# Design review: a nanobody against a Catellatospora PIN domain-containing protein

The target was a PIN domain-containing protein from Catellatospora.

Target sequence, possibly one domain of the protein: MNIHVVLDSSALAAYARLDSLAVGELITVVAENGGTVGVPAPVFADTYRVVDGDERKRLTRLLTDDLYTLILPMLADDLLDVAELSLRLPLPLAHAVTQTRRHGASLATFEPGTVRADLDDYDVLSLN

Starting nanobody (VHH), numbered sequentially along the chain: EVQLVESGGGLVQAGGSLRLSCVASGIDIKYHYLAWYRQPPGNERDWVATIIGRNTMYADSVKGRFTVSRDNAKNTLYLQMNSLEPEDTATYYCWDLQNDIWGQGTLVTVSS

Co-folded model of the target and the binder:
Amino acid sequence: MNIHVVLDSSALAAYARLDSLAVGELITVVAENGGTVGVPAPVFADTYRVVDGDERKRLTRLLTDDLYTLILPMLADDLLDVAELSLRLPLPLAHAVTQTRRHGASLATFEPGTVRADLDDYDVLSLN
Amino acid sequence: EVQLVESGGGLVQAGGSLRLSCVASGIDIKYHYLAWYRQPPGNERDWVATIIGRNTMYADSVKGRFTVSRDNAKNTLYLQMNSLEPEDTATYYCWDLQNDIWGQGTLVTVSS
Repeated sequence: MNIHVVLDSSALAAYARLDSLAVGELITVVAENGGTVGVPAPVFADTYRVVDGDERKRLTRLLTDDLYTLILPMLADDLLDVAELSLRLPLPLAHAVTQTRRHGASLATFEPGTVRADLDDYDVLSLN
Repeated sequence: EVQLVESGGGLVQAGGSLRLSCVASGIDIKYHYLAWYRQPPGNERDWVATIIGRNTMYADSVKGRFTVSRDNAKNTLYLQMNSLEPEDTATYYCWDLQNDIWGQGTLVTVSS
């Protein structure tokens, strides 16, 4: 599985709310170019809590459409890395950073400043 | 203003090599989803190769022969094309997803 891009909560919320078309376009282009966009499980859960019912329907479709996205689980192998980051970062973001590193991916975000201490610049895809 | 300018195209014999460059201005390419596309004469534009972060992806038709890379200090995207075939004849374009901007293209002609 070639996870080339990982979404954080800012990206997933924008996708669900249709605040920007950039995330939907990114998902489509990555899939057409032979990669996969990863959605960290805690990012999905965090976003679901803060969006409305119609926006939740958009998120739920991600669970059933394996062609374009993959939900990234929180696994025992990553727990210490996630736990250490979560001392400074919200848990969803800590997991997203860990998954970005694990897969050698880029983190897609509208808030690149929140991860500058934790990811090299070229591992950050700024959606601004 | 964001601009992408391709260069390095030309006439080459089958089996030969070329290196294309795409110089960017108005963006910092290290943060961007960048790709090469090509348009063969009389045909639609086809995806060739992509680079994002540490990842590269290639169309099946060029895999093993072409290598995409970048030099962030020069703000330049490259396409190294080896073992060229007549079917690789096309105008080659670089593309930036975030701005949806294309260069003007550079023509590659591969003769038999």

Every structure and binding effect described here was predicted by computation, and none was measured.

## CDR2 against target L125 and N33

Round 1 introduced I52T in CDR2, and predicted affinity fell sharply. The isoleucine had rested against target S106 and L125, whereas the threonine variant could not be placed on the target with confidence. A shorter, more polar side chain probably covered the leucine less well. The starting design remained the parent sequence.

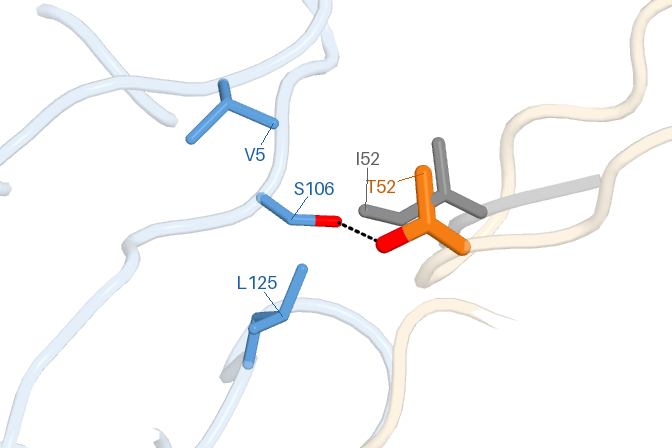
I52T beside target V5, S106 and L125, with the old side chain in gray, the new one in orange and target residues in blue. Each close-up shows one of several predicted models, with close polar atoms joined by dashes; the text follows the consensus of the predictions, so the two can differ.

In round 2, the CDR2 mutation T50E gave a better predicted binder. Threonine had hydrogen-bonded to target N33, and glutamate kept that bond while also lying against the asparagine. Elsewhere, binder M57 gained contact with target G34, and binder D100 came near the similarly charged target E25. The longer side chain may have helped by fitting N33 more closely. T50E was carried forward.

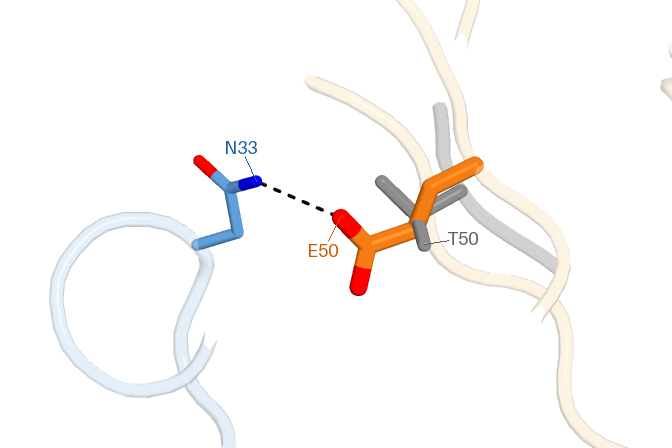
T50E shown with target N33.

## CDR1 and CDR2 around target D121 and the L26–N33 helix

Round 3 made K30I in CDR1, and predicted affinity rose substantially. The lysine had touched target D121 and Y122 and formed a salt bridge with D121. Isoleucine gave up the bridge but stayed against both residues. An exposed salt bridge often barely repays the cost of shedding water, so a compact hydrophobic group may have been worth more beside the tyrosine. K30I joined the parent sequence.

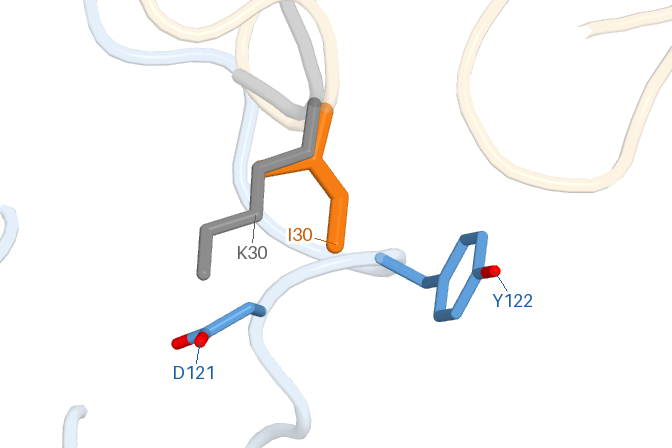
K30I shown with target D121 and Y122.

Round 4 combined Y31D in CDR1 with R54E in CDR2, producing a much poorer predicted binder. Binder Y31 had contacted target D121, V124 and S126, with a hydrogen bond to D121 and a backbone-to-backbone bond to S126. Binder R54 had formed salt bridges with target D120 and D123 and leaned on Y122. No reliable complex emerged for the variant. Repulsion from the target's aspartates was a plausible cause, though neither mutation could be singled out, and both were dropped.

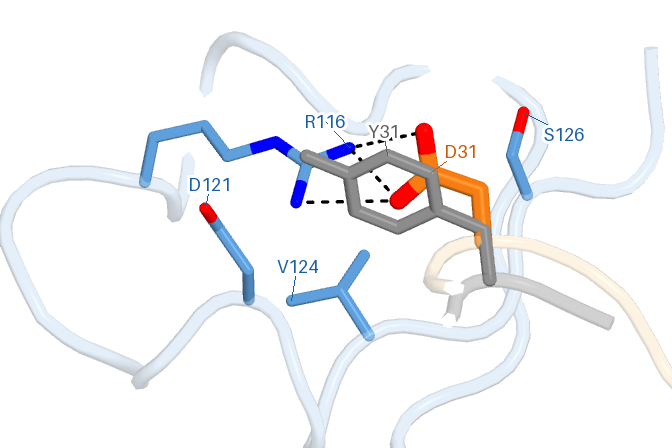
Y31D amid target R116, D121, V124 and S126.

With E50V in round 5, predicted affinity was far lower. The CDR2 glutamate had both hydrogen-bonded to target N33 and rested against it, while valine only grazed it. Binder W47 picked up a hydrogen bond to N33, but binder I52 and M57 lost their contacts with target V5 and G34, respectively. Position 50 seemed to need a polar group for the asparagine's amide, which threonine and glutamate could both supply. The parent sequence kept E50.

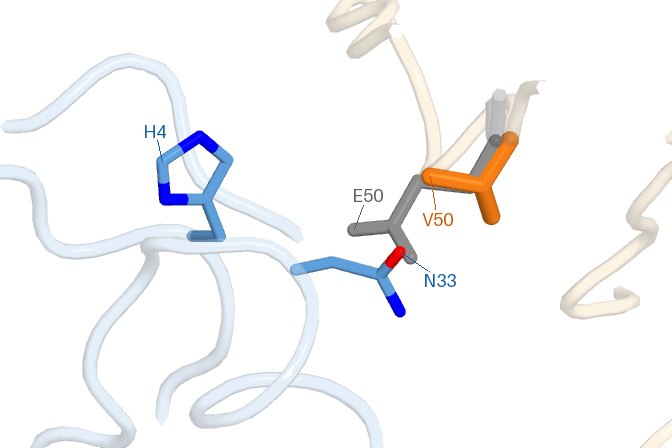
E50V next to target H4 and N33.

Round 6 paired I30Y and Y33M in CDR1, and predicted affinity fell steeply. Binder I30 had sat against target D121 and Y122, and binder Y33 had covered L26, V29 and V30 on a target helix. The variant's position on the target was uncertain. Methionine may have replaced the broad ring poorly, or tyrosine may have been too bulky at position 30. Neither mutation was kept.

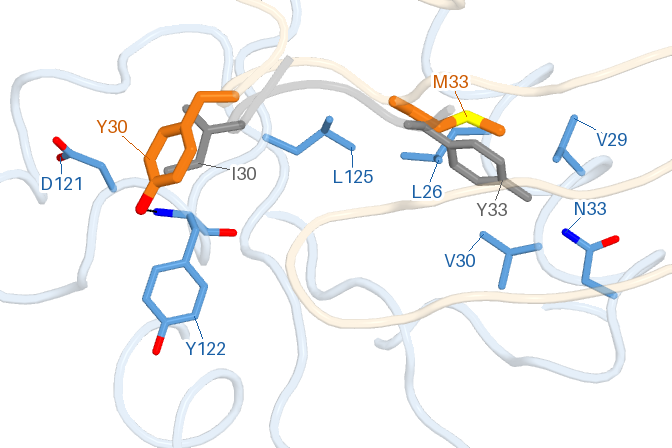
I30Y and Y33M with target L26, V29, V30, N33, D121, Y122 and L125.

Round 7 tested T56E in CDR2, and predicted affinity was essentially unchanged. Neither threonine nor glutamate made a lasting contact with the target, which probably explained why the added charge mattered so little. The parent sequence retained T56.

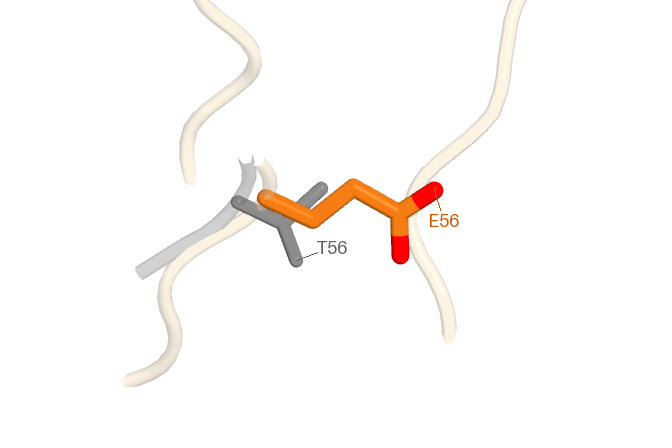
T56E, with no target residue near enough to be drawn.

Round 8 brought together Y31G and the reversion E50T, and the result was a better predicted binder. Glycine lost the tyrosine's hydrogen bonds and only brushed target D121, Y122 and V124 through S126. Threonine kept the hydrogen bond to target N33 without glutamate's additional packing. Binder Y33 gained a hydrogen bond to N33 and left target L26, binder I52 shifted from target V5 to S106, and binder M57 lost target G34.

These contacts did not readily explain the gain. Glycine may have let CDR1 settle differently, but its effect was not separated from that of the reversion. Both mutations entered the parent sequence.

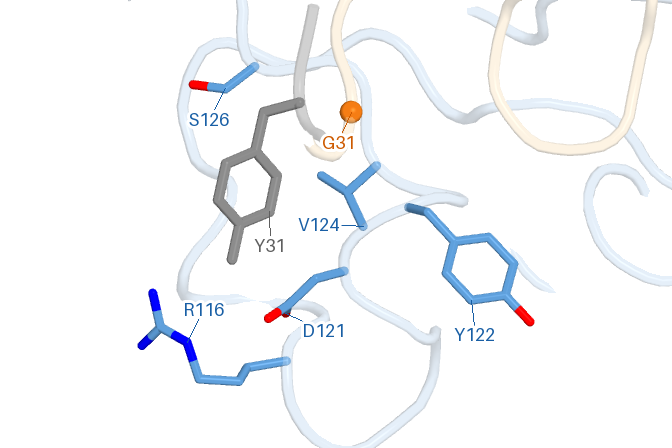
Y31G amid target R116, D121, Y122, V124 and S126.

## CDR2 at target S106, D120 and D123

I52R, in round 9, made a far poorer predicted binder. Isoleucine had again been lying against target S106 and L125, and with arginine no dependable binding arrangement was found. Together with I52T, this suggested that the site disfavored polar side chains, whether short or long. I52 stayed.

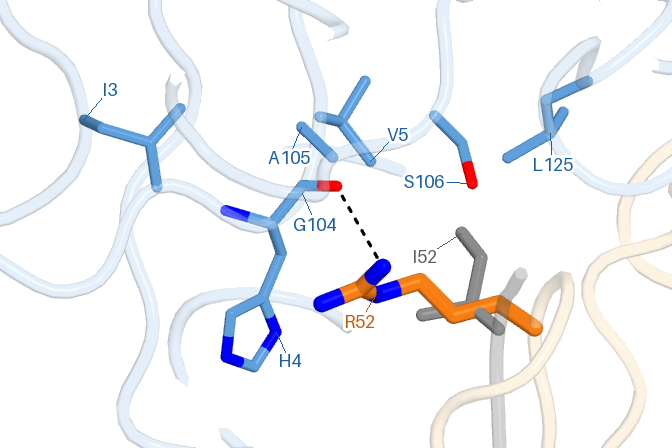
I52R among target I3, H4, V5, G104, A105, S106 and L125.

Round 10 tried R54E alone, and predicted affinity fell heavily. Arginine had made salt bridges to target D120 and D123 while resting against Y122 and D123. The glutamate variant could not be positioned reliably, most likely because attraction to this acidic patch had turned into repulsion. The mutation was discarded. It might have sufficed to cause the loss in round 4, so the effect of Y31D remained unknown.

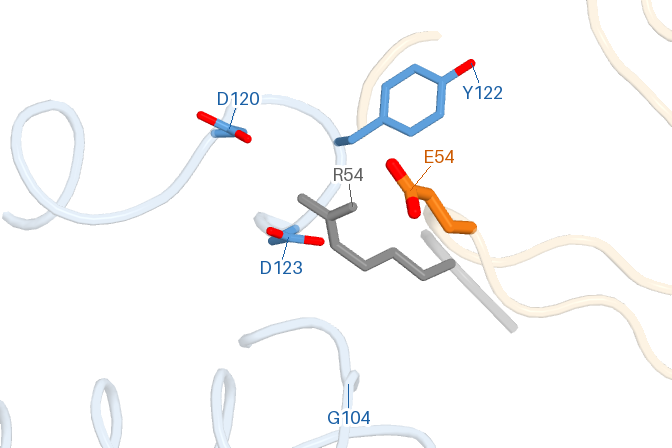
R54E beside target G104, D120, Y122 and D123.

## CDR3 along the target A22–V29 helix

Round 11 changed CDR3 with L97Y and D100E, and predicted affinity was higher. Leucine had touched target L26 and V29. Tyrosine left V29 but spanned target E25, L26, L125 and L127, and it hydrogen-bonded to the backbone of target A22. At binder position 100, glutamate remained near the negative charge of target E25, as aspartate had been.

The contacts pointed to the tyrosine as the likelier contributor, since its ring could cover leucines while its hydroxyl met a polar partner. Neither mutation was tested alone, however. Both were carried forward.

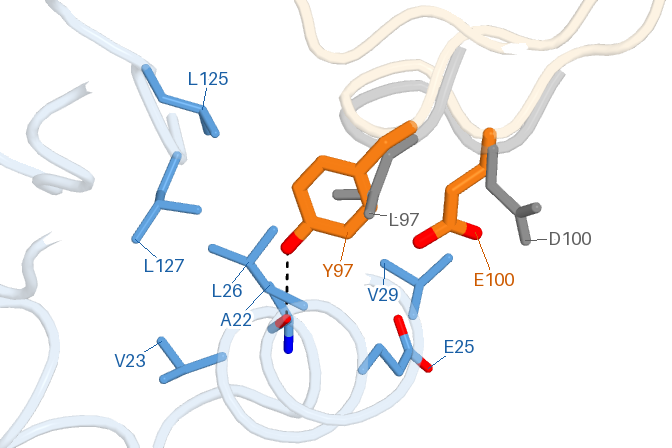
L97Y and D100E with target A22, V23, E25, L26, V29, L125 and L127.

## CDR1 and CDR2 at the target's acidic patch, N-terminus and helix face

After R54Q in round 12, predicted affinity was much lower. Glutamine still lay against target Y122 and hydrogen-bonded to D123, but arginine's salt bridges to target D120 and D123 were gone, as was its hydrogen bond to Y122. A new bond from binder W47 to target N33 did not compensate. Neutral hydrogen bonding appeared insufficient at this patch, and the parent sequence kept R54.

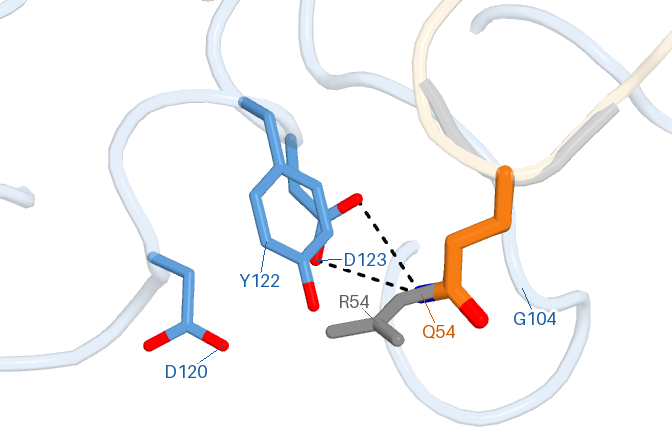
R54Q beside target G104, D120, Y122 and D123.

Round 13 combined G31Y with I52M and yielded a much poorer predicted binder. The restored tyrosine regained its contact and hydrogen bond with target D121. Methionine kept isoleucine's partners, target S106 and L125, and also reached H4 and V5. Binder N72 replaced R54 in hydrogen-bonding to target Y122, and binder Q98 bonded to the backbone of target S126, but binder Y97 and Q98 both lost contact with target L125.

The new side chains may have shifted CDR3 away from that leucine, although the loss could not be assigned to either mutation. Both were rejected.

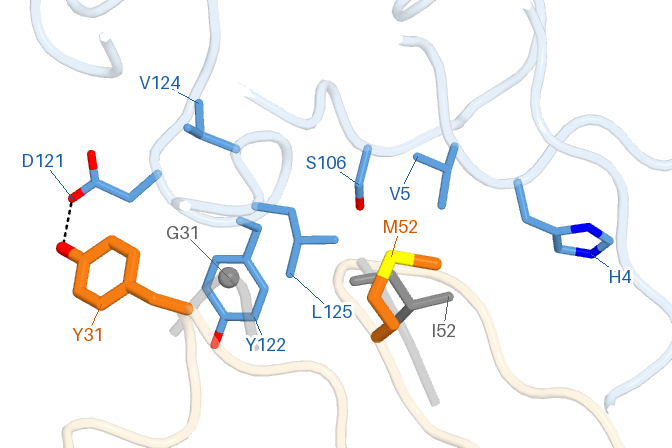
G31Y and I52M with target H4, V5, S106, D121, Y122, V124 and L125.

Round 14 placed N55R in CDR2, and predicted affinity fell markedly. Asparagine had hydrogen-bonded to target N2 and the G104 backbone while touching H4. Arginine preserved these interactions and added bonds to the backbones of target I3 and H103. However, the neighboring binder R54 lost its hydrogen bond and packing with target Y122, which binder N72 took over. The added bonds may have been outweighed by the disturbance to R54, or by the cost of ordering a long side chain. N55 was retained.

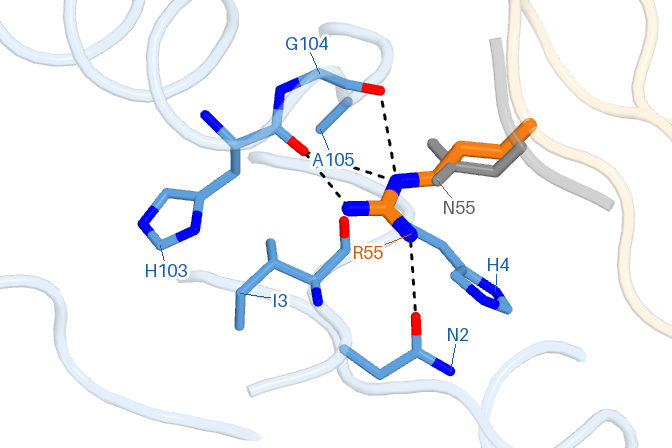
N55R among target N2, I3, H4, H103, G104 and A105.

G31V and R54K, made together in round 15, left predicted affinity far lower. Valine settled against target D121, which glycine had only skimmed. Lysine stayed against target Y122 but, despite its positive charge, formed no salt bridge with D120 or D123. Binder Y33 regained target L26, while binder Y97 lost target L125 and L127. Lysine may have lacked the reach and geometry of arginine's guanidinium group, though valine could also have contributed. The parent sequence was unchanged.

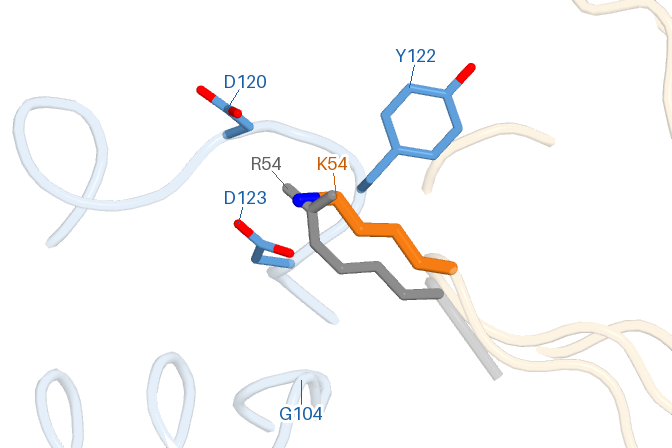
R54K beside target G104, D120, Y122 and D123.

In round 16, the CDR1 mutation Y33W gave a far poorer predicted binder. Tyrosine had contacted target V29, V30 and L125 and hydrogen-bonded to target N33. Tryptophan held only V29 and added L26. Binder I52 moved from target S106 and L125 to V5, and binder R54 lost its hydrogen bond to target Y122. New contacts from binder N72 to target Y122 and binder Y97 to target V29 did not make up the difference. The larger ring, lacking a hydroxyl, probably fitted poorly, and it was not kept.

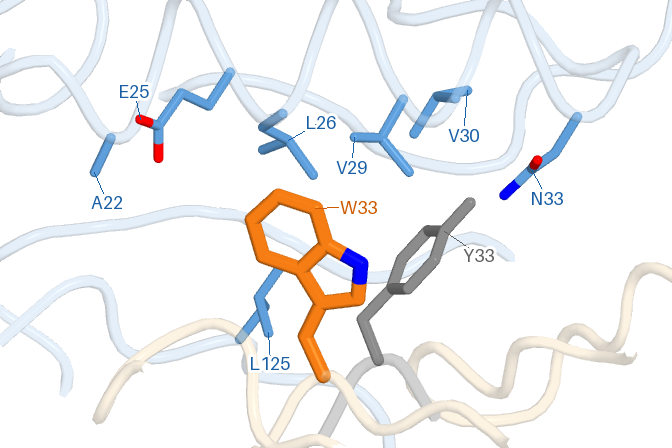
Y33W with target A22, E25, L26, V29, V30, N33 and L125.

Round 17 joined Y33P to R54E, and predicted affinity fell a long way. In the parent sequence, Y33 had engaged the target helix and L125, and R54 had bridged to target D120 and D123. The variant gave no trustworthy model of the complex. Proline removed the aromatic ring and may have distorted CDR1, but R54E had already been very damaging alone, so proline's share was unclear. Neither mutation was adopted.

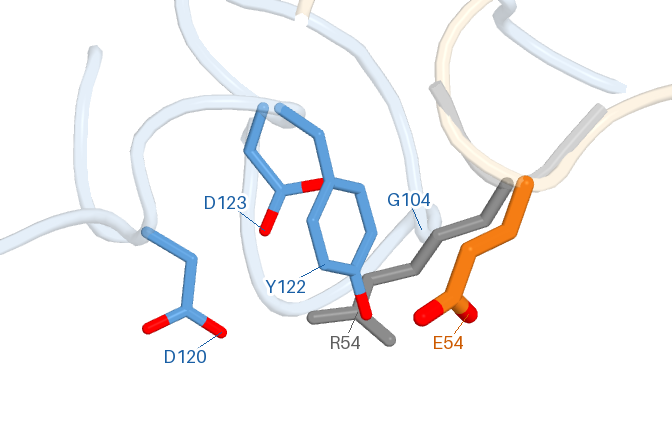
R54E with target G104, D120, Y122 and D123, the variant overlaid on the parent sequence's pose.

## The interface as a whole

The best design came from round 11 and was a far better predicted binder than the start, with a confidently modelled interface. It carried K30I, Y31G, L97Y and D100E, position 50 having returned to threonine.

Final sequence: EVQLVESGGGLVQAGGSLRLSCVASGIDIIGHYLAWYRQPPGNERDWVATIIGRNTMYADSVKGRFTVSRDNAKNTLYLQMNSLEPEDTATYYCWDYQNEIWGQGTLVTVSS

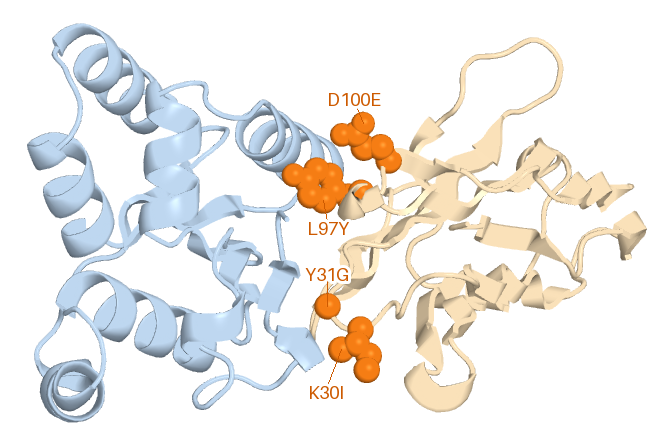
The whole final complex, with the target in pale blue, the binder in pale orange and side chains that differ from the start as orange spheres.

At the target's acidic patch, the predictions favored arginine at binder position 54, facing D120 and D123, and isoleucine over lysine at position 30, against D121 and Y122. Across the target's hydrophobic surface, they favored tyrosine at binder position 33, on V29, V30 and L125, and isoleucine at position 52, on S106 and L125. Binder position 50 did best with a hydrogen-bonding partner for target N33, either threonine or glutamate, and position 55 with the compact, polar asparagine. Binder G31, Y97 and E100 were favored only within paired mutations, and E100 still faced a like charge at target E25.

The predictions argued against an acidic or neutral replacement for binder R54, polar residues at position 52 and valine at position 50. They also disfavored extra bulk in the form of tryptophan at 33 or arginine at 55, where new local contacts came with the loss of established ones nearby.